# Designing a nanobody against POP5

The target is POP5 from caridean shrimp, a protein subunit of the RNA-processing enzymes ribonuclease P and MRP. The site spans strands, helices and adjoining loops, and mixes hydrophobic side chains with many lysines.

Target sequence, possibly one domain of the protein: MVRFKKRYIVLEVELPPKCKKEDRLLYFSLKNKIRQLHGEYGEAAVEKGLRVKYVNEQTNIAIISVARYAFKLVASTLPFVTKISLKTLYVGASFKHSLLFIKKHHEKTLRALRVSESSVDTQKT

Starting nanobody, 114 residues: QVQLVESGGGLVQAEGSLRLSCLVSGDDFSDYLLGWYRQAPGKQREFVARIFFFDVTNYADSVRGRFTISKDNSKKTLYLQMGSLQPEDTAVYYCRLYDDPDYWGQGTQVTVSS

Predicted complex (target, then binder):
Amino acid sequence: MVRFKKRYIVLEVELPPKCKKEDRLLYFSLKNKIRQLHGEYGEAAVEKGLRVKYVNEQTNIAIISVARYAFKLVASTLPFVTKISLKTLYVGASFKHSLLFIKKHHEKTLRALRVSESSVDTQKT
Amino acid sequence: QVQLVESGGGLVQAEGSLRLSCLVSGDDFSDYLLGWYRQAPGKQREFVARIFFFDVTNYADSVRGRFTISKDNSKKTLYLQMGSLQPEDTAVYYCRLYDDPDYWGQGTQVTVSS
Repeated sequence: MVRFKKRYIVLEVELPPKCKKEDRLLYFSLKNKIRQLHGEYGEAAVEKGLRVKYVNEQTNIAIISVARYAFKLVASTLPFVTKISLKTLYVGASFKHSLLFIKKHHEKTLRALRVSESSVDTQKT
Repeated sequence: QVQLVESGGGLVQAEGSLRLSCLVSGDDFSDYLLGWYRQAPGKQREFVARIFFFDVTNYADSVRGRFTISKDNSKKTLYLQMGSLQPEDTAVYYCRLYDDPDYWGQGTQVTVSS
């Protein structure tokens, strides 16, 4: 088996309440939009490389992988996905670096919430 | 190369409890995304539970409330505490390290008798 170069996209995702099979919902939302915007050529271009590697409904974070040669096609499609809201947070060439990004992102979010909550609490009437 | 070794499987009566362990060889254990899957005879491997940074966890609906995933970074060990076991929980249980490609253990058999 020949491995091809990949890109990993870390996404903030807005999933429907009590969504089951979140990875399938994300995958088919992407694939269907790619077909709509880029036709069967676009769908074939992503068939081998497009994968949902991680979805967490509690943190609203996902990671997808794409073949490097299909990255621009997929990236251009992301803003037009309508069944779930997607925002790109990070793009990299390594799955491990995507996980490290999520760790640092989560640490920053937690620190910012602690500072904000302290300031708001001390200003109460 | 990272290796995963499951242990703790066995035979247990319905409504019983069991704790599975997965020892992970790797320097970055605390940074790993880890999970448990299971495969019953004649069925496809299915997701059971997953744990990430800051104890962010996910569970399959079929085990939610009965199983608890946890880890101990100092021992480089992933755990699955299984309670209220039923015959349908009978399967080979695998630990997974999420990477590209993934790493899998060899599995440990859990058999729940009625």

Numbering runs sequentially along each chain, not by an antibody scheme. The structures and binding effects, however believable, are computed rather than measured. Each candidate makes one substitution in the running best, initially the starting nanobody.

## Contacts with the helices

What does Y98->F do in CDR3?

Prediction: The candidate ranks about the same and is not kept. Either ring rests against target F95, suggesting that the hydroxyl adds little, although binder D99 loses its backbone hydrogen bond to target K53.

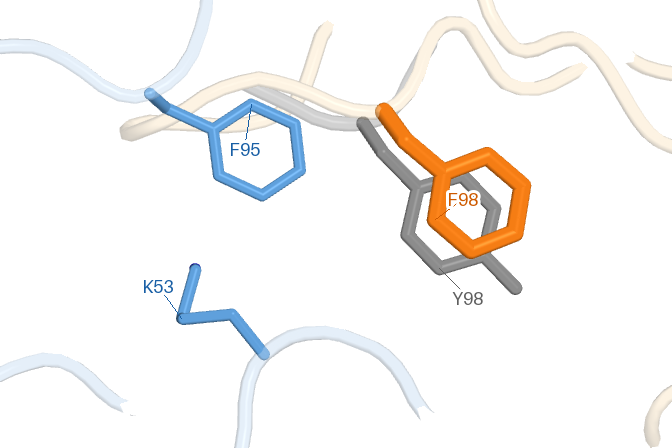
Y98->F near target K53 and F95, with the old side chain gray, the new one orange and target residues blue. Only one of the repeated predictions is pictured each time, with dashes for its possible hydrogen bonds; the text counts only contacts that most of the models share.

How does F52->Y fare in CDR2?

Prediction: The modelled interface is no better or worse, so F52 stays. Phenylalanine touches target Y54, L99 and I102; tyrosine keeps I102 and exchanges the others for T59 and H106, apparently an even trade.

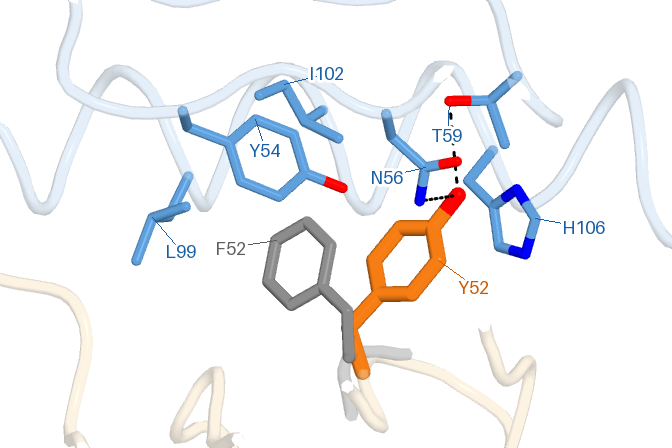
F52->Y with target Y54, T59, L99, I102 and H106.

What follows from D31->N in CDR1?

Prediction: Binding is expected to be similar. A salt bridge to target K103 becomes a hydrogen bond, so the charge seems dispensable.

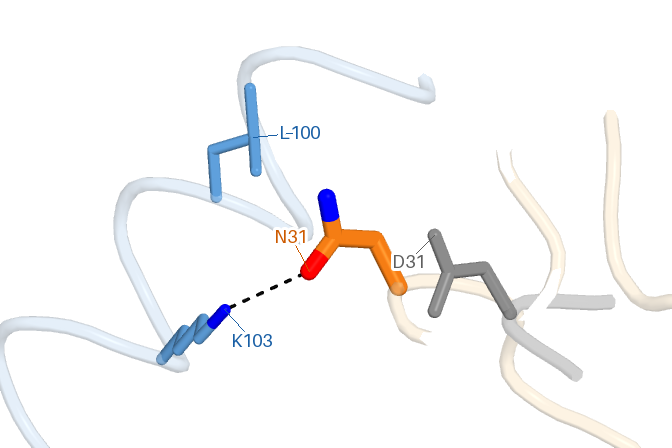
D31->N beside target L100 and K103.

And D31->I?

Prediction: Again the ranking holds level, and D31 remains. Isoleucine gives up the salt bridge and lies against target K96 and L100, which binder D28 partly joins by touching K96. This position appears to accept varied chemistry.

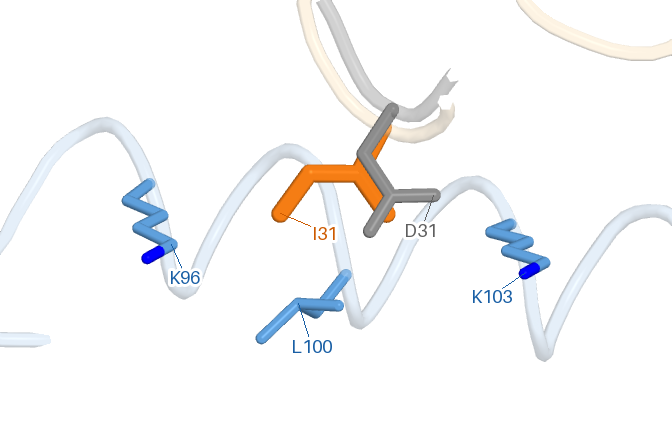
D31->I with target K96, L100 and K103.

## Around the strands

What happens with D100->F in CDR3?

Prediction: The candidate is expected to be a much weaker binder, and no reliable placement on the target emerges. Aspartate nestles among target K6, Y8 and K53, forming salt bridges with both lysines and a hydrogen bond with the tyrosine. A phenyl ring can supply none of those bonds.

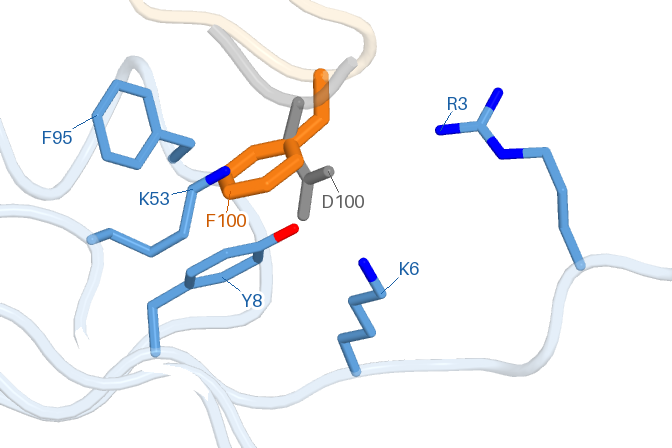
D100->F, laid onto the earlier design's pose, with target K6, Y8 and K53.

Next door, what about D99->V?

Prediction: The modelled interface deteriorates. Aspartate forms a salt bridge with target K96 and a backbone hydrogen bond to K53, whereas valine only grazes K53 and F95. Losing those polar links may be the cost.

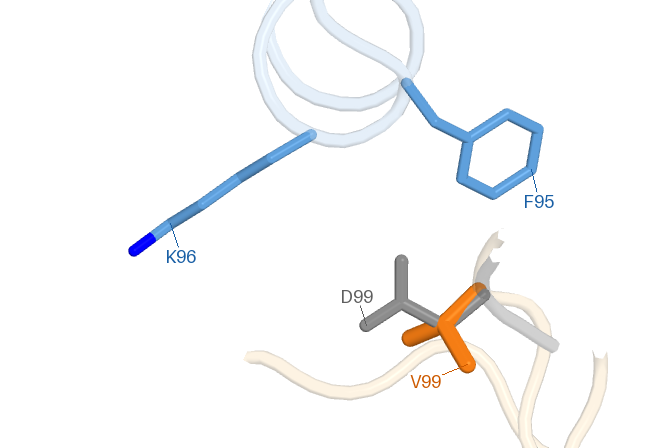
D99->V near target F95 and K96.

How does CDR1 respond to L33->K?

Prediction: This ranks far worse, with the binding arrangement left uncertain. Leucine sits against target Y54 and L99, and a charge is probably a poor replacement for its close hydrophobic fit.

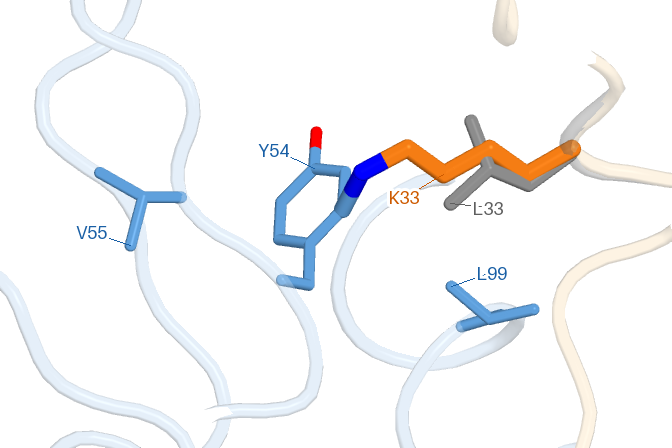
L33->K with target Y54, V55 and L99.

## Along CDR2 and CDR3

What does T57->M bring to CDR2?

Prediction: The ranking hardly moves, and T57 stays. Both side chains merely brush target Q58, and a new hydrogen bond from binder N58 to that glutamine brings no evident benefit.

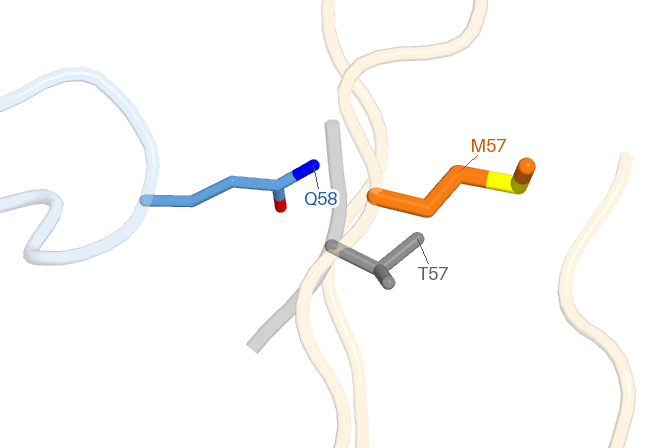
T57->M beside target Q58.

In the same loop, what about F54->R?

Prediction: The candidate is predicted to bind better and becomes the running best. Arginine abandons the ring's packing on target H106 and E107 and approaches target R114, a like charge. Elsewhere, binder D31 reaches target L100, and binder R96 no longer crowds the positive charge of target K53. Those shifts may help, but the arginine's own contacts do not explain the gain.

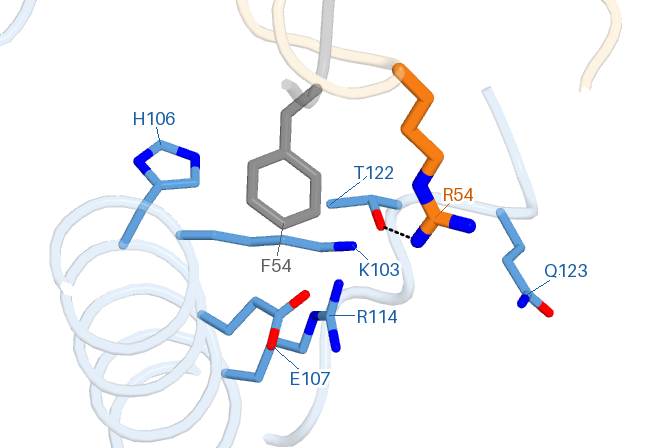
F54->R with target K103, H106, E107 and R114.

What comes of R50->K at the start of CDR2?

Prediction: A weaker binder is expected, so R50 stays. Lysine preserves the hydrogen bond to the backbone of target V55 but loses arginine's packing on Y54. It may carry the burden of a long, charged side chain with less in return.

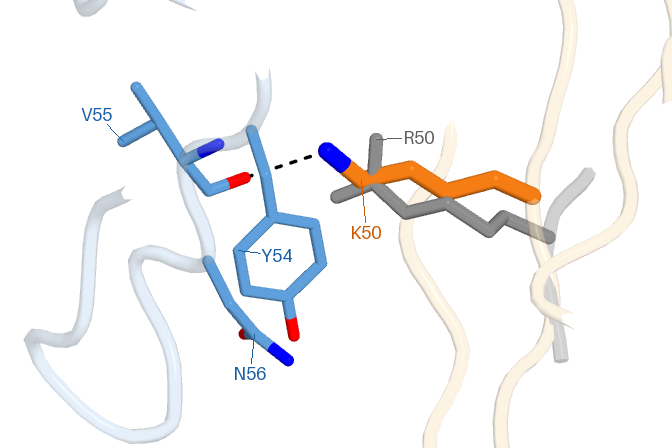
R50->K with target Y54, V55 and N56.

Back in CDR3, how does Y98->R fare?

Prediction: It ranks worse. Arginine still touches target F95 and adds a hydrogen bond to the backbone of K53, but binder R50 loses contact with target Y54. An aromatic ring likely suits this spot better than a positive charge among the target's lysines.

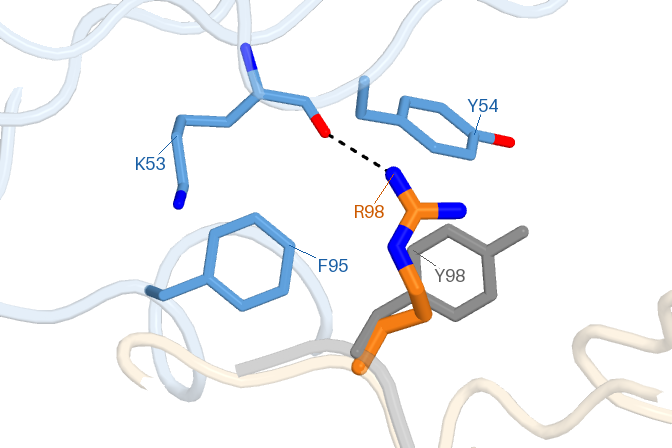
Y98->R with target K53, Y54 and F95.

What happens with R50->S?

Prediction: The modelled interface improves, and this becomes the running best. Serine scarcely reaches target Y54 and gives up the hydrogen bond to the V55 backbone. Binder N58 takes over that bond, releasing its own to target N56, which the backbone of binder T57 now engages. Binder F53 also trades target H106 for E107. A small residue plausibly lets CDR2 settle along the target strand.

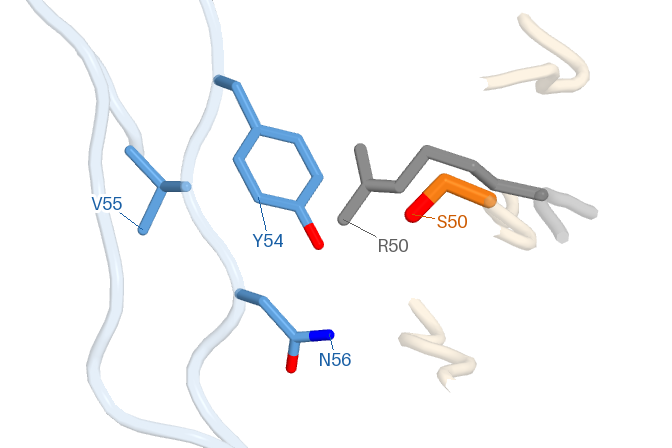
R50->S with target Y54, V55 and N56.

On this background, what does Y98->K do?

Prediction: The candidate is predicted to bind far worse. Tyrosine now touches both target Y54 and F95. Lysine keeps only F95 of the two and bonds to the K53 backbone, while bringing its charge close to that lysine's own. The nanobody shifts, and binder T57 and N58 lose their new strand bonds. As with arginine, a positive charge seems a poor substitute for the ring.

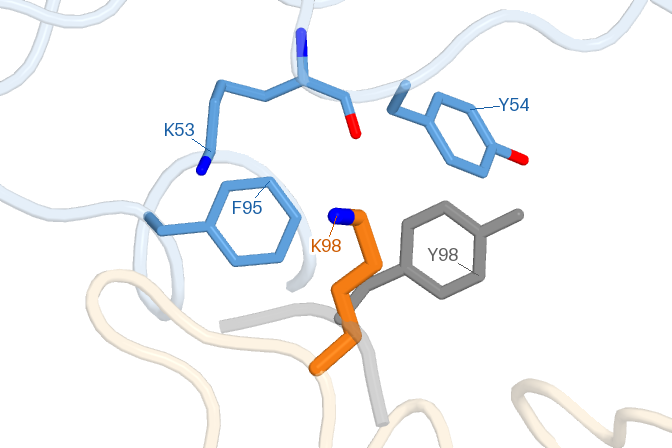
Y98->K with target K53, Y54 and F95.

What about V56->I in CDR2?

Prediction: A stronger binder is expected, and it takes over as the running best. Both residues lean on target H106, but now binder D55 also packs against that histidine and hydrogen-bonds to it. The extra carbon may adjust the loop's fit enough to outweigh the lost salt bridge between binder D31 and target K103.

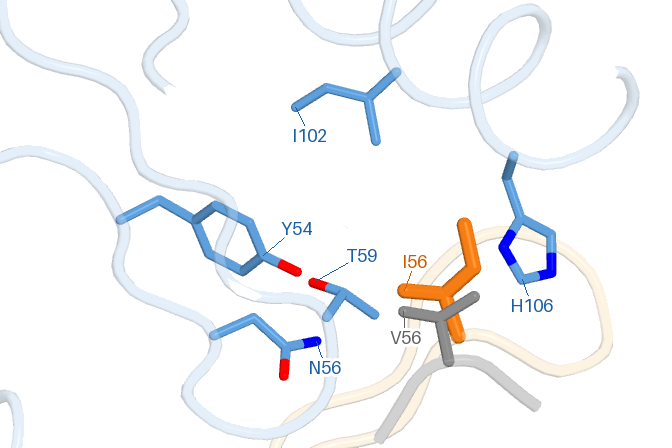
V56->I with target T59, I102 and H106.

How does S50->Y compare?

Prediction: It ranks far worse, and serine is retained. Tyrosine packs on target Y54 and hydrogen-bonds to N56 and the V55 backbone. However, binder N58 loses its hold on those last two residues, and binder Q44 loses a hydrogen bond to target R24. The bulky ring apparently makes its contacts at the expense of others.

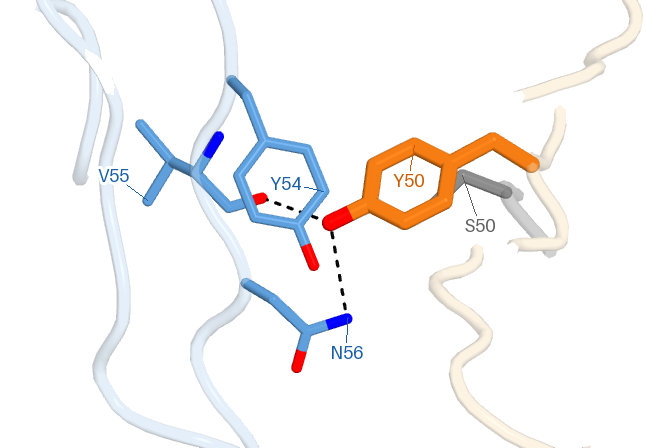
S50->Y with target Y54, V55 and N56.

## CDR3 and CDR1 against the strands

What does P101->D do in CDR3?

Prediction: Expected binding is about unchanged, so P101 stays. Proline has no lasting target contact, while aspartate forms salt bridges with target R3 and K6. Binder D100 meanwhile loses its own bridge to K6 and gains backbone hydrogen bonds, suggesting that interactions are mostly redistributed.

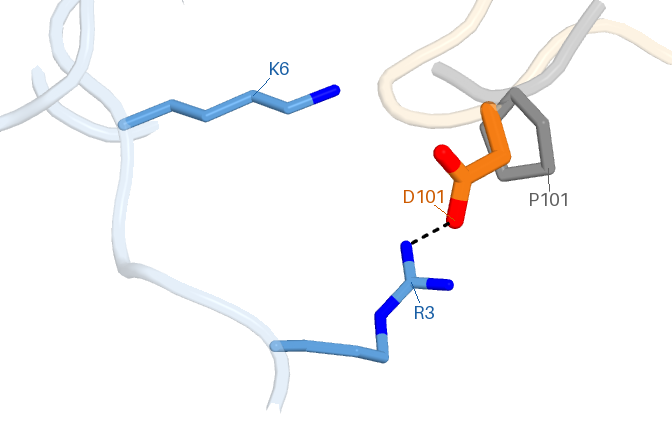
P101->D beside target R3 and K6.

And D99->T?

Prediction: The modelled interface holds steady, and D99 is retained. In the running best, aspartate's link is the backbone hydrogen bond to target K53, which threonine preserves. Valine, similar in shape, lost it on an earlier background, so polarity or loop geometry may matter more than charge.

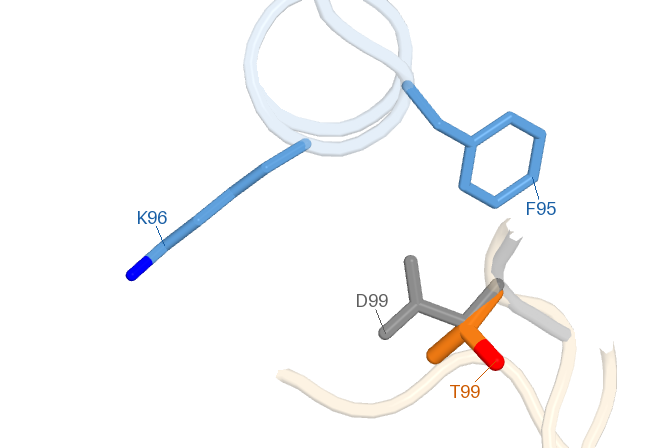
D99->T near target F95 and K96.

In CDR1, what follows from L33->V?

Prediction: The candidate is expected to be a much weaker binder. Valine touches the same target Y54 and L99, so the contacts alone do not explain the drop. Its shorter side chain may fill the space less well; with the lysine result, this suggests that both shape and hydrophobicity count.

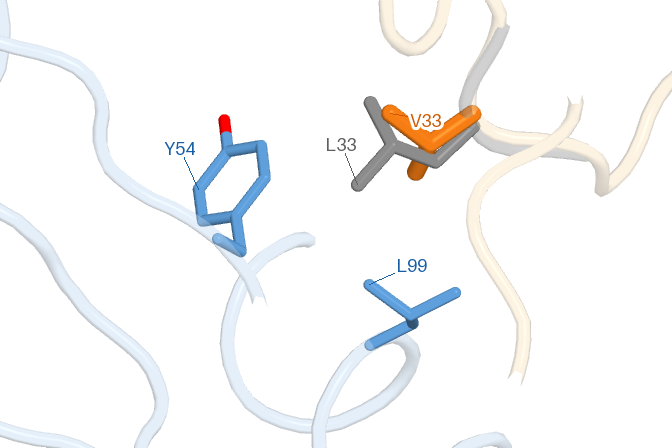
L33->V with target Y54 and L99.

What happens with D100->V in CDR3?

Prediction: The modelled interface deteriorates sharply, leaving no dependable docking position. Valine cannot reproduce aspartate's bonds to target K6, Y8 and K53. Since a small and a large hydrophobic residue fare alike, the missing carboxylate is the likely cause.

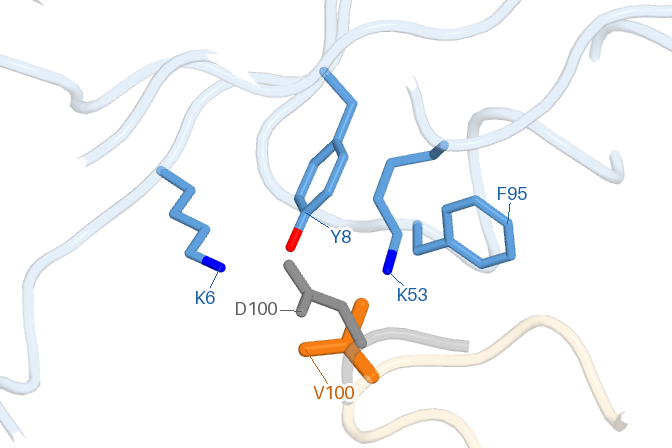
D100->V, laid onto the earlier design's pose, with target K6, Y8 and K53.

## The whole interface

The best design carries F54->R + R50->S + V56->I, all in CDR2. It ranks far better than the start, and its interface is predicted with confidence.

Final nanobody: QVQLVESGGGLVQAEGSLRLSCLVSGDDFSDYLLGWYRQAPGKQREFVASIFFRDITNYADSVRGRFTISKDNSKKTLYLQMGSLQPEDTAVYYCRLYDDPDYWGQGTQVTVSS

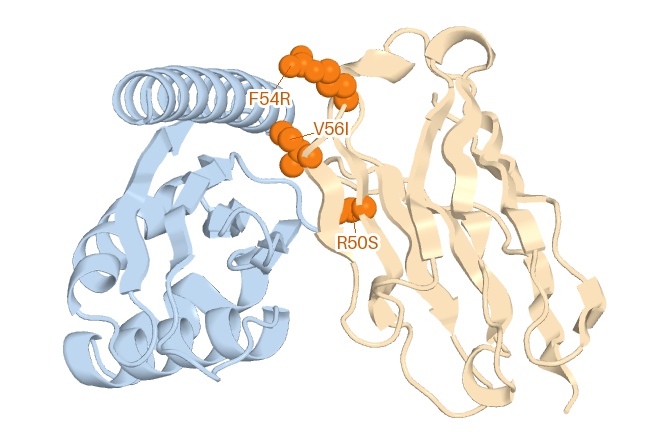
The final complex, with the target pale blue, the binder pale orange and side chains that differ from the start as orange spheres.

What does this target want? The predictions favor aspartate at binder position 100, facing target K6, Y8 and K53; leucine at 33, against target Y54 and L99; and an aromatic ring at 98, beside target F95. They favor a polar residue at 99 that preserves the backbone bond to target K53.

In CDR2, they favor a small serine at 50, leaving binder T57 and N58 to bond along the target strand, and isoleucine at 56 against target H106. Arginine is preferred to phenylalanine at 54, for unclear reasons. Either tested ring serves at 52, and positions 31, 57 and 101 tolerate the changes tried.

The predictions argue against hydrophobic residues at binder position 100, valine at 99, lysine or valine at 33, positive charge at 98 and bulk at 50, even where the replacement makes extra contacts of its own.